# Mutating a nanobody against a plant O-methyltransferase dimerisation domain-containing protein

Target, from Pentapetalae: MELINEESASELLQAQTHVWNHIFNFINSMTLKCAVQLGIPDVIHKHGKPMTLSELVSSLPIHPSKTQYVHRLMRVLVHSGFFSQQNLDGVHSQDQAYFLTPIHSSPSQG

Starting nanobody, numbered sequentially along the chain: QVQLVESGGGLVQAGGSLRLSCAASGSSGRPALMGWYRQAPGKQRELVAAILGYRIYGYADSVKGRFTLSRDNAKNTVYLQMNSLKPEDTAVYYCNVVTRDDYWGQGTQVTVSS

Predicted starting complex, target first:
């Protein structure tokens, strides 16, 4: 690794961050498009409570063998903040369920 | 089947403003994802901003604070207010609407002169 001054290091970090943010924005937009095409936001909204992966897959027009693809899709959407996960309370609190992330009314985005 | 009508592009001096609009008509459902992509010559098409219901996502870092996406649900129309335009904003801007299918506008040219 070549030594560089403080100003040059800051410029390189900013360039790397810009490239990384662009890649994330592209992946997030494609992921959200797929979710909308599958009807996922509508299905979760109509469910009215946090929805497990199994419930979600059962409610979509897809073959159950595609469960792992839906799981991976939801991981990206949770990471991006469009959906959230929570544990289902009860005796078996290890179950995870998805819900639409609440939004704020201010200019700040959630 | 969805039909898209884009408008508002053109030539503007740096520092100026433009407002793009995209009206969607046809059988698209209310919770459609609507937004704008742009493509400069020799570059990949990139998301500018999109809205699903009430949530906006995808503002590119280069346009944050300058561009504002809004939606008129009654008209099924999305607007992109572009302020403080820079020459690097020069691109073809495409309206995109996603339902069960993915629909694209023909594109509108935005040219920002220095």
């Amino acid at each position: 690794m070549e030594l560089i001054n403080e100003e040059s290091a800051s410029e390189l970090l900013q360039a790397q961050t810009h490239v990384w943010n662009h890649i994330f924005n592209f992946i997030n937009s494609m992921t959200l498009k797929c979710a909308v095409q599958l009807g996922i936001p509508d299905v979760i909204h109509k469910h009215g409570k946090p929805m497990t992966l199994s419930e979600l897959v059962s409610s979509l027009p897809i073959h159950p063998s595609k469960t792992q693809y839906v799981h991976r899709l939801m991981r990206v959407l949770v990471h991006s903040g469009f959906f959230s996960q929570q544990n289902l309370d009860g005796v078996h609190s290890q179950d995870q369920a998805y819900f639409l992330t609440p939004i704020h009314s201010s200019p700040s985005q959630g | 089947q969805v039909q898209l009508v884009e408008s508002g592009g053109g030539l503007v001096q740096a520092g100026g403003s433009l407002r793009l609009s995209c009206a969607a008509s046809g059988s698209s459902g209310r919770p459609a994802l609507m937004g704008w992509y742009r493509q400069a010559p020799g570059k990949q098409r990139e998301l500018v901003a999109a809205i699903l219901g009430y949530r906006i996502y995808g503002y590119a870092d280069s346009v944050k604070g300058r561009f504002t996406l809004s939606r008129d649900n009654a008209k099924n129309t999305v607007y992109l207010q572009m302020n403080s335009l820079k020459p690097e904003d020069t691109a073809v801007y495409y309206c995109n609407v996603v339902t069960r299918d993915d629909y694209w506008g023909q594109g509108t040219q935005v040219t920002v002169s220095s």

All structures and outcomes here were computed by a predictive model, and none was measured in an assay.

## 1. N96L

In the starting design, the first incumbent, CDR3 residue N96 hydrogen-bonded to K33 on a target helix. For the N96L mutant, predicted affinity fell sharply. The model could no longer place the nanobody reliably. Leucine is about the size of asparagine but cannot accept a hydrogen bond, so it probably left the lysine's charged tip short of a partner.

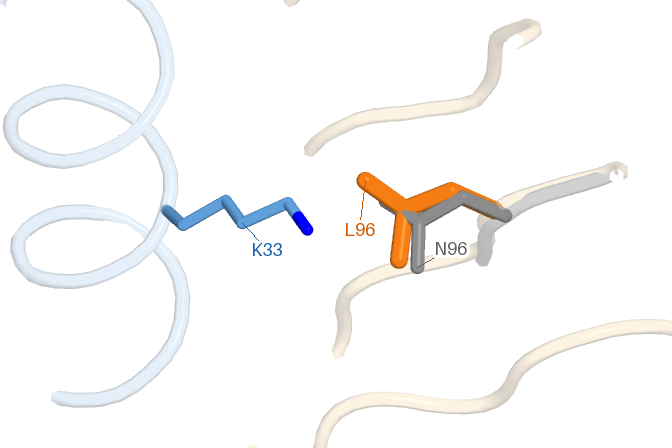
N96L laid onto the earlier pose beside target K33, with the old side chain gray, the new one orange and the target blue. Dashes in these pictures mark polar contacts in a single prediction; the text goes by what most predictions agree on, which may be fewer bonds.

## 2. P31F/Y54D

P31 in CDR1 rested against target D42, and Y54 in CDR2 against I103 in a target loop. The predicted effect of P31F/Y54D on binding was favorable, and this mutant became the incumbent.

F31 spread across target P41, D42, H45 and L100, while D54 still met I103. Binder Y57 also gained a hydrogen bond to the backbone of target N25 and a contact with N28. The ring's wider coverage was a plausible cause, but the two mutations were not separated.

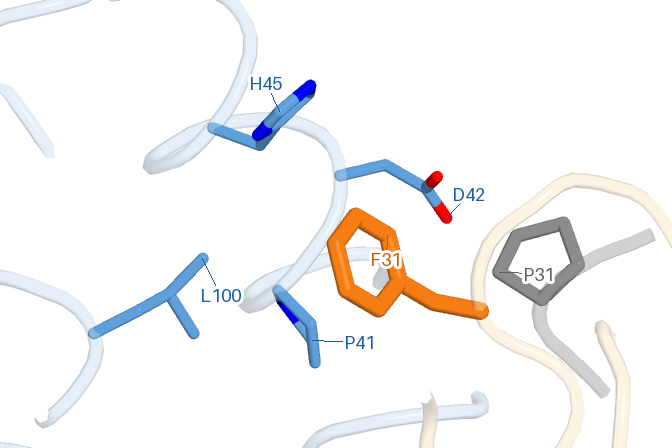
P31F with target P41, D42, H45 and L100.

## 3. N96G/R100H

Both positions lay in CDR3, where N96 bonded to target K33 and R100 used its backbone to hydrogen-bond to target Q37. Set against the incumbent, N96G/R100H was predicted to bind far less well. No dependable complex emerged. Glycine, like leucine, offered K33 no side-chain acceptor, which may have been enough, though the histidine's share was unknown.

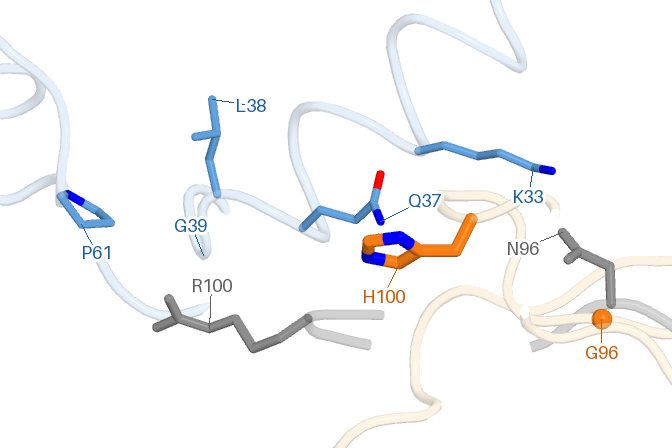
N96G/R100H laid onto the earlier pose, near target K33, Q37, L38 and G39.

## 4. L52F

L52 in CDR2 lay against the target's helical L32 and V36. Per the model, L52F probably enhanced recognition of the target, and it was carried forward.

The phenylalanine kept those contacts and reached target P41, F82 and L100, suggesting that it filled a hydrophobic patch that leucine had only partly covered. The surroundings adjusted too. Binder Y37 gained a hydrogen bond to target S29, and binder R55 bonded to the S80 backbone and met G81. Binder L33 lost touch with V36, and Y57 gave up its bond to N25.

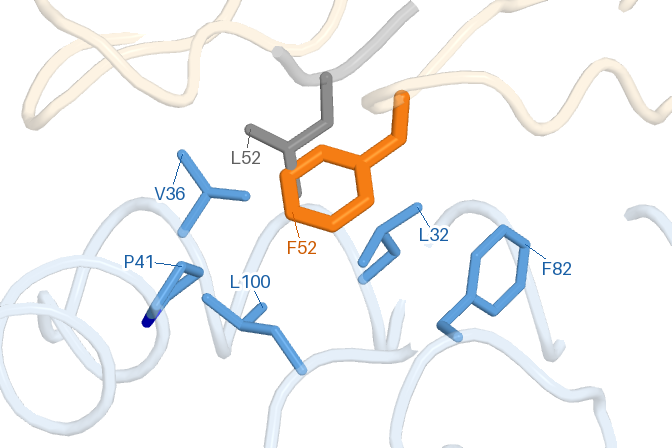
L52F among target L32, V36, P41, F82 and L100.

## 5. G58N

G58 in CDR2 made a backbone hydrogen bond to N25 on a target helix. Scoring G58N suggested poorer binding, so the incumbent stayed. The asparagine leaned on N25 without that bond, and binder Y37 and D54 lost their links to target S29 and I103, respectively. A side chain here may have kept the backbone from approaching as closely as glycine allowed.

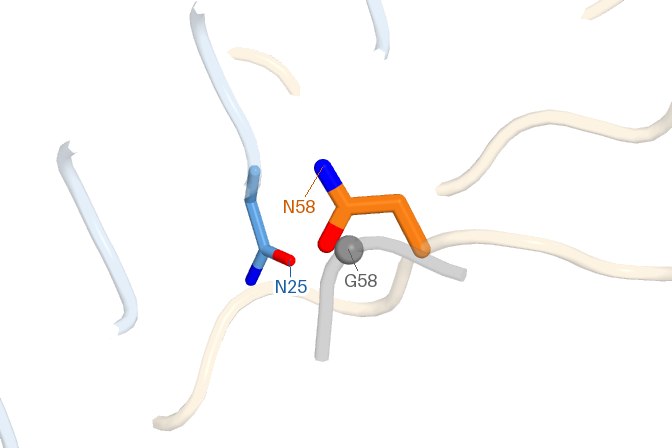
G58N beside target N25.

## 6. V98D/R100Y

V98 in CDR3 sat against target K33, V36 and Q37. Binder R100 touched target Q37 and G39, as well as bonding to Q37 through its backbone. With V98D/R100Y, predicted affinity dropped far below the incumbent's.

The model found no trustworthy arrangement of the two chains. Although aspartate might seem a good partner for K33, burying a carboxylate beside V36 could have cost more than it returned. The tyrosine may equally have contributed.

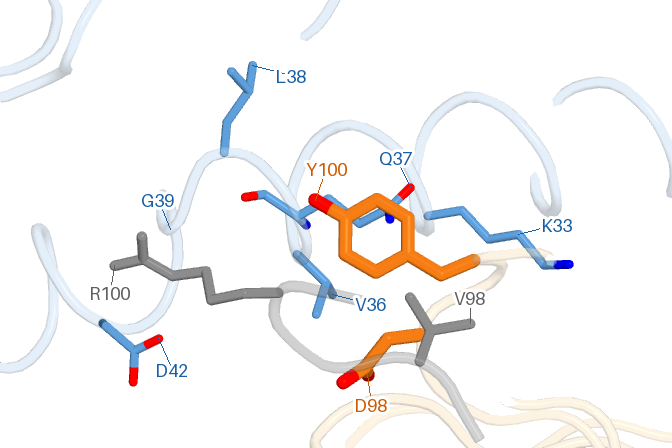
V98D/R100Y laid onto the earlier pose, near target K33, V36, Q37 and G39.

## 7. G58Q/N96Y

This mutant changed both G58, whose backbone bonded to target N25, and N96, a partner of target K33. The computed effect on binding was strongly detrimental.

Q58 touched N25 without the bond, and Y96 only grazed K33. Binder Y37 and R55 lost their hydrogen bonds to target S29 and S80, and framework D61 came away from target H18. Both positions had already proved sensitive alone, so either mutation could have done damage.

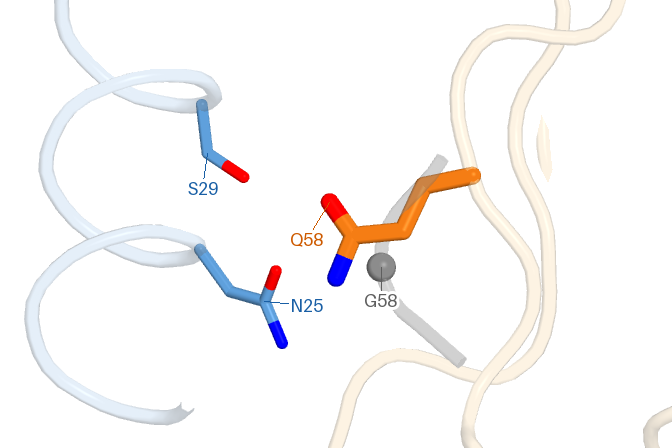
G58Q with target N25 and S29.

## 8. D54M

D54 in CDR2 lay against target I103. In predicted binding, D54M was about indistinguishable from the incumbent, and it was not kept. Methionine made the same contact. A nonpolar chain might have been expected to suit isoleucine better than an acid did, so the tie hinted that this contact was peripheral or partly exposed to solvent.

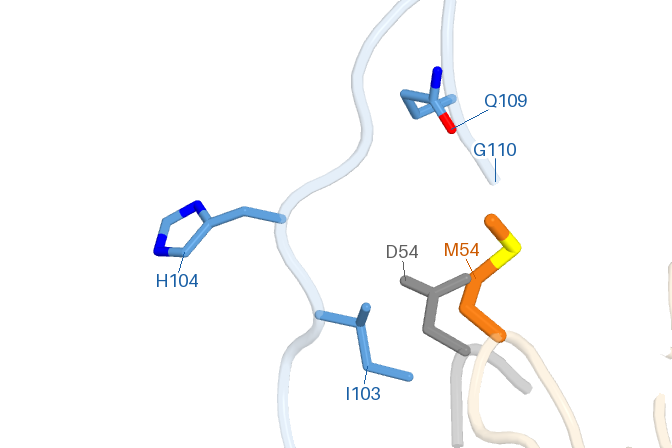
D54M near target I103, H104, Q109 and G110.

## 9. F31G

F31 in CDR1 covered target P41, D42, H45 and L100. According to the model, F31G probably impaired recognition. Glycine retained only glancing contact with target V36 and D42. This single mutation indicated that the ring was useful, probably by covering nonpolar surface between the target's helix and strand, although glycine could also have loosened the loop.

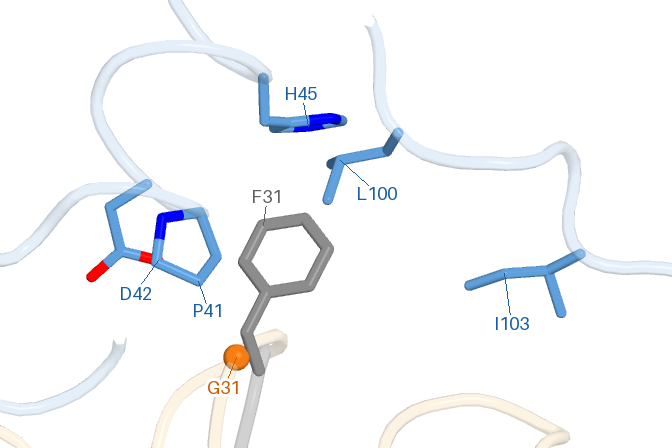
F31G with target P41, D42, H45, L100 and I103.

## 10. Y57K

Y57 in CDR2 lay across target N28, S29, L32 and F82. The calculation for Y57K pointed to weaker binding.

The nanobody shifted on the target, and the lysine merely brushed target W20. Binder D54 left I103, and R55 lost its bonds to the backbone of target S80 and G81. A flexible, charged chain was presumably a poor substitute for a flat ring against L32 and F82, a ring that seemed to help seat the whole loop.

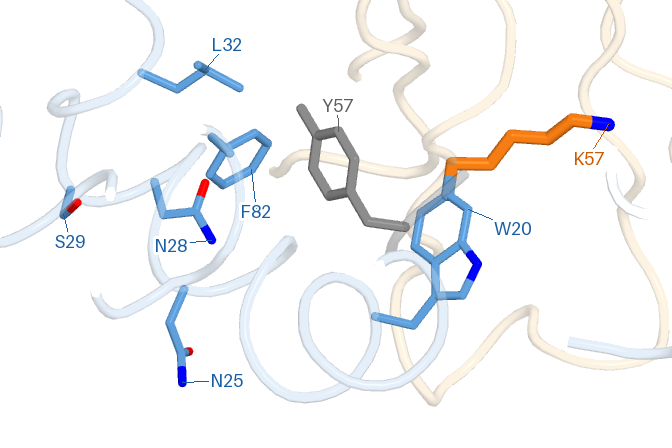
Y57K with target W20, N28, S29, L32 and F82.

## 11. G58T

G58, with its backbone bond to target N25, was next replaced by the β-branched threonine. Predicted affinity declined relative to the incumbent.

T58 made no persistent contact with the target. Binder R100 picked up target L38, but Y37 lost its bond to S29, N96 its bond to K33, and V98 its contact with V36. Losses as distant as CDR3 suggested that even a small side chain here disturbed how the nanobody sat.

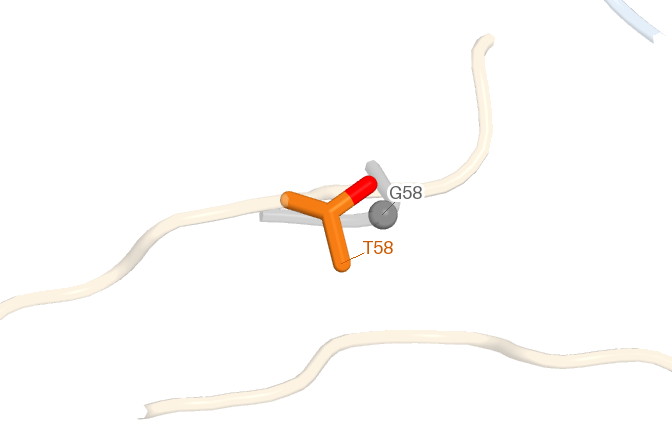
G58T, with the old binder laid onto the new pose and no target residue close enough to draw.

## 12. G58E

G58E put an acidic side chain at the same backbone contact with target N25. Its modelled effect on binding was unfavorable.

The glutamate scarcely reached N25, and binder R30, Y37 and N96 lost their hydrogen bonds to target H45, S29 and K33, respectively. Every replacement of G58 so far had sacrificed both the N25 bond and the Y37–S29 bond. That pointed to a need for glycine's small size or backbone freedom, whatever the substitute's charge.

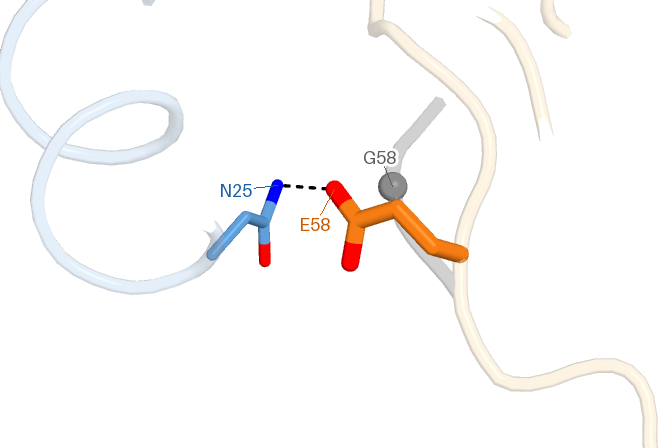
G58E beside target N25.

## 13. D54Q

D54Q exchanged the carboxylate next to target I103 for a longer, neutral amide. Predicted binding was essentially equal to that of the incumbent, which was retained. Glutamine also rested on I103. With acidic, nonpolar and neutral polar residues all faring alike, position 54 appeared tolerant. This made P31F the likelier source of the earlier joint gain, though tyrosine was never restored to check.

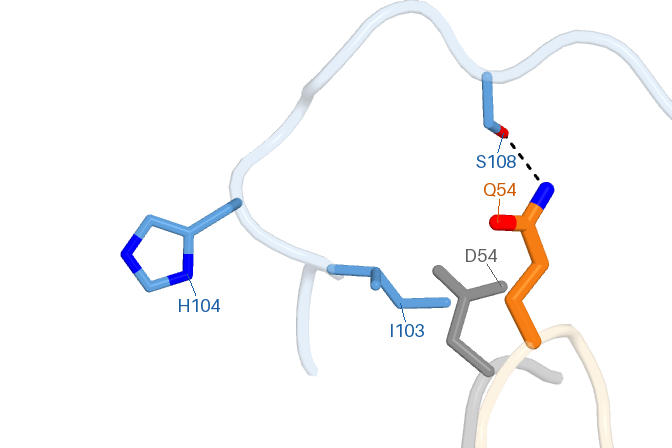
D54Q near target I103, H104 and S108.

## 14. G53R

G53 in CDR2 made only marginal contact with target I103. Per the model, G53R probably improved recognition, and the mutant became the incumbent.

The arginine lay along target L100 and I103 and hydrogen-bonded to the backbone of target T101. Its aliphatic stem suited those nonpolar side chains, and its guanidinium was a natural donor for a backbone carbonyl. Unlike G58, this glycine apparently had unused room beside it.

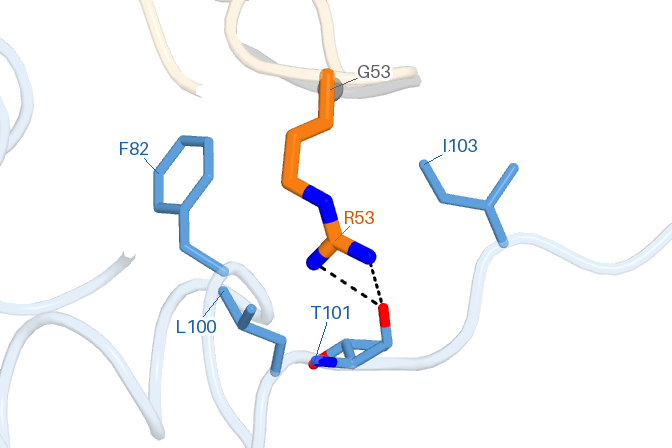
G53R with target F82, L100, T101 and I103.

## 15. Y59R/D102Y

Y59 in CDR2 just skimmed target N25, whereas D102 in CDR3 formed a salt bridge with target K33. Scoring Y59R/D102Y suggested much poorer binding. The model could not settle on a docked position. Removing the lysine's countercharge was the more obvious explanation, but neither mutation was tried alone.

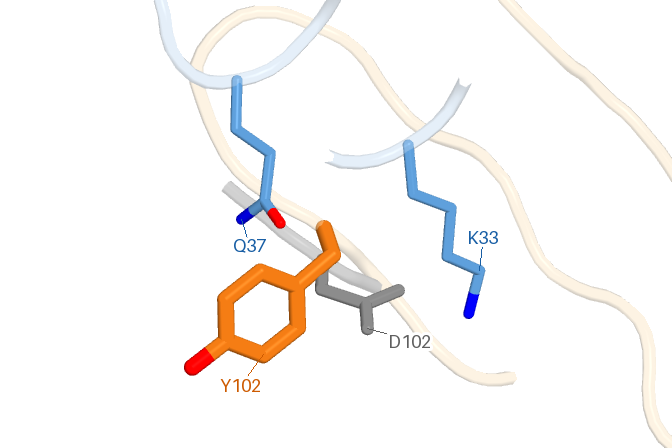
D102Y laid onto the earlier pose, near target K33 and Q37.

## 16. N96K

N96K placed a lysine where the asparagine had hydrogen-bonded to target K33. Predicted affinity fell steeply.

The new positive charge sat close to that of K33. Binder R30 and Y37 lost their bonds to target H45 and S29, and Y57 lost contact with N28. Repulsion probably added to the problem shared by the other N96 mutants, none of which preserved the hydrogen bond to K33.

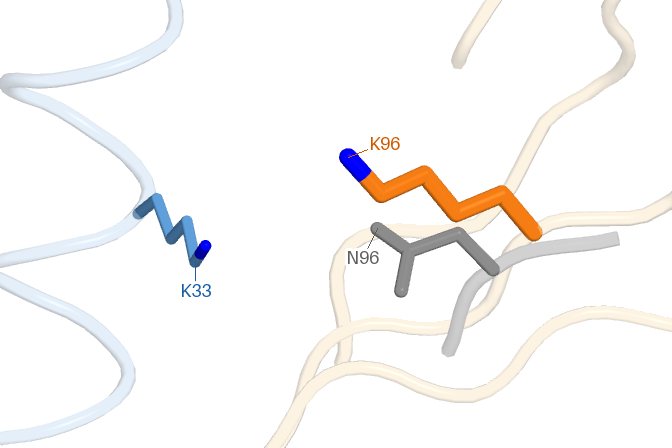
N96K beside target K33.

## What the predictions favor

The best design was mutant 14, carrying P31F/L52F/G53R/Y54D. It had a confidently modelled interface and was predicted to bind far better than the starting nanobody.

Final sequence: QVQLVESGGGLVQAGGSLRLSCAASGSSGRFALMGWYRQAPGKQRELVAAIFRDRIYGYADSVKGRFTLSRDNAKNTVYLQMNSLKPEDTAVYYCNVVTRDDYWGQGTQVTVSS

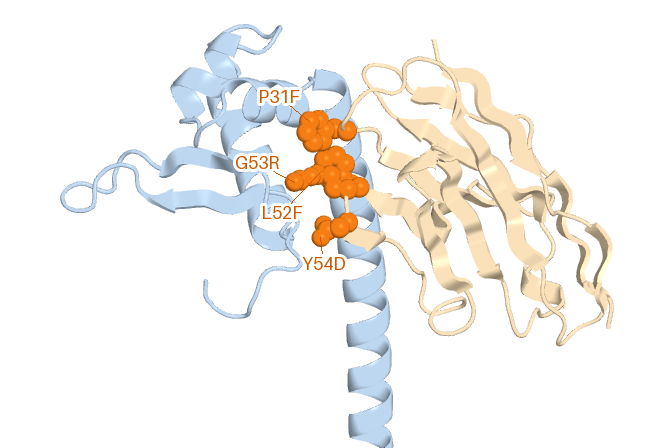
The final complex, with the target pale blue, the binder pale orange and the side chains that differ from the start as orange spheres.

Above all, the predictions favored satisfying target K33, with binder N96 as a hydrogen-bond acceptor, D102 as a countercharge and V98 as a nonpolar neighbor. The case was firmest for N96, since the other two were changed only in double mutants.

The target's hydrophobic surface favored aromatic rings on the binder: F31 over P41, H45 and L100, F52 against L32, V36, P41 and F82, and Y57 across L32 and F82. Binder position 53 benefited from arginine, long enough to lie along target L100 and I103 and bond to the T101 backbone. Position 54 accepted varied chemistry, whereas position 58 did best as glycine, with its backbone bonded to target N25.

The predictions argued against stripping K33 of its polar partners, placing a positive charge at binder position 96, removing the rings at 31 or 57, and adding a side chain at 58.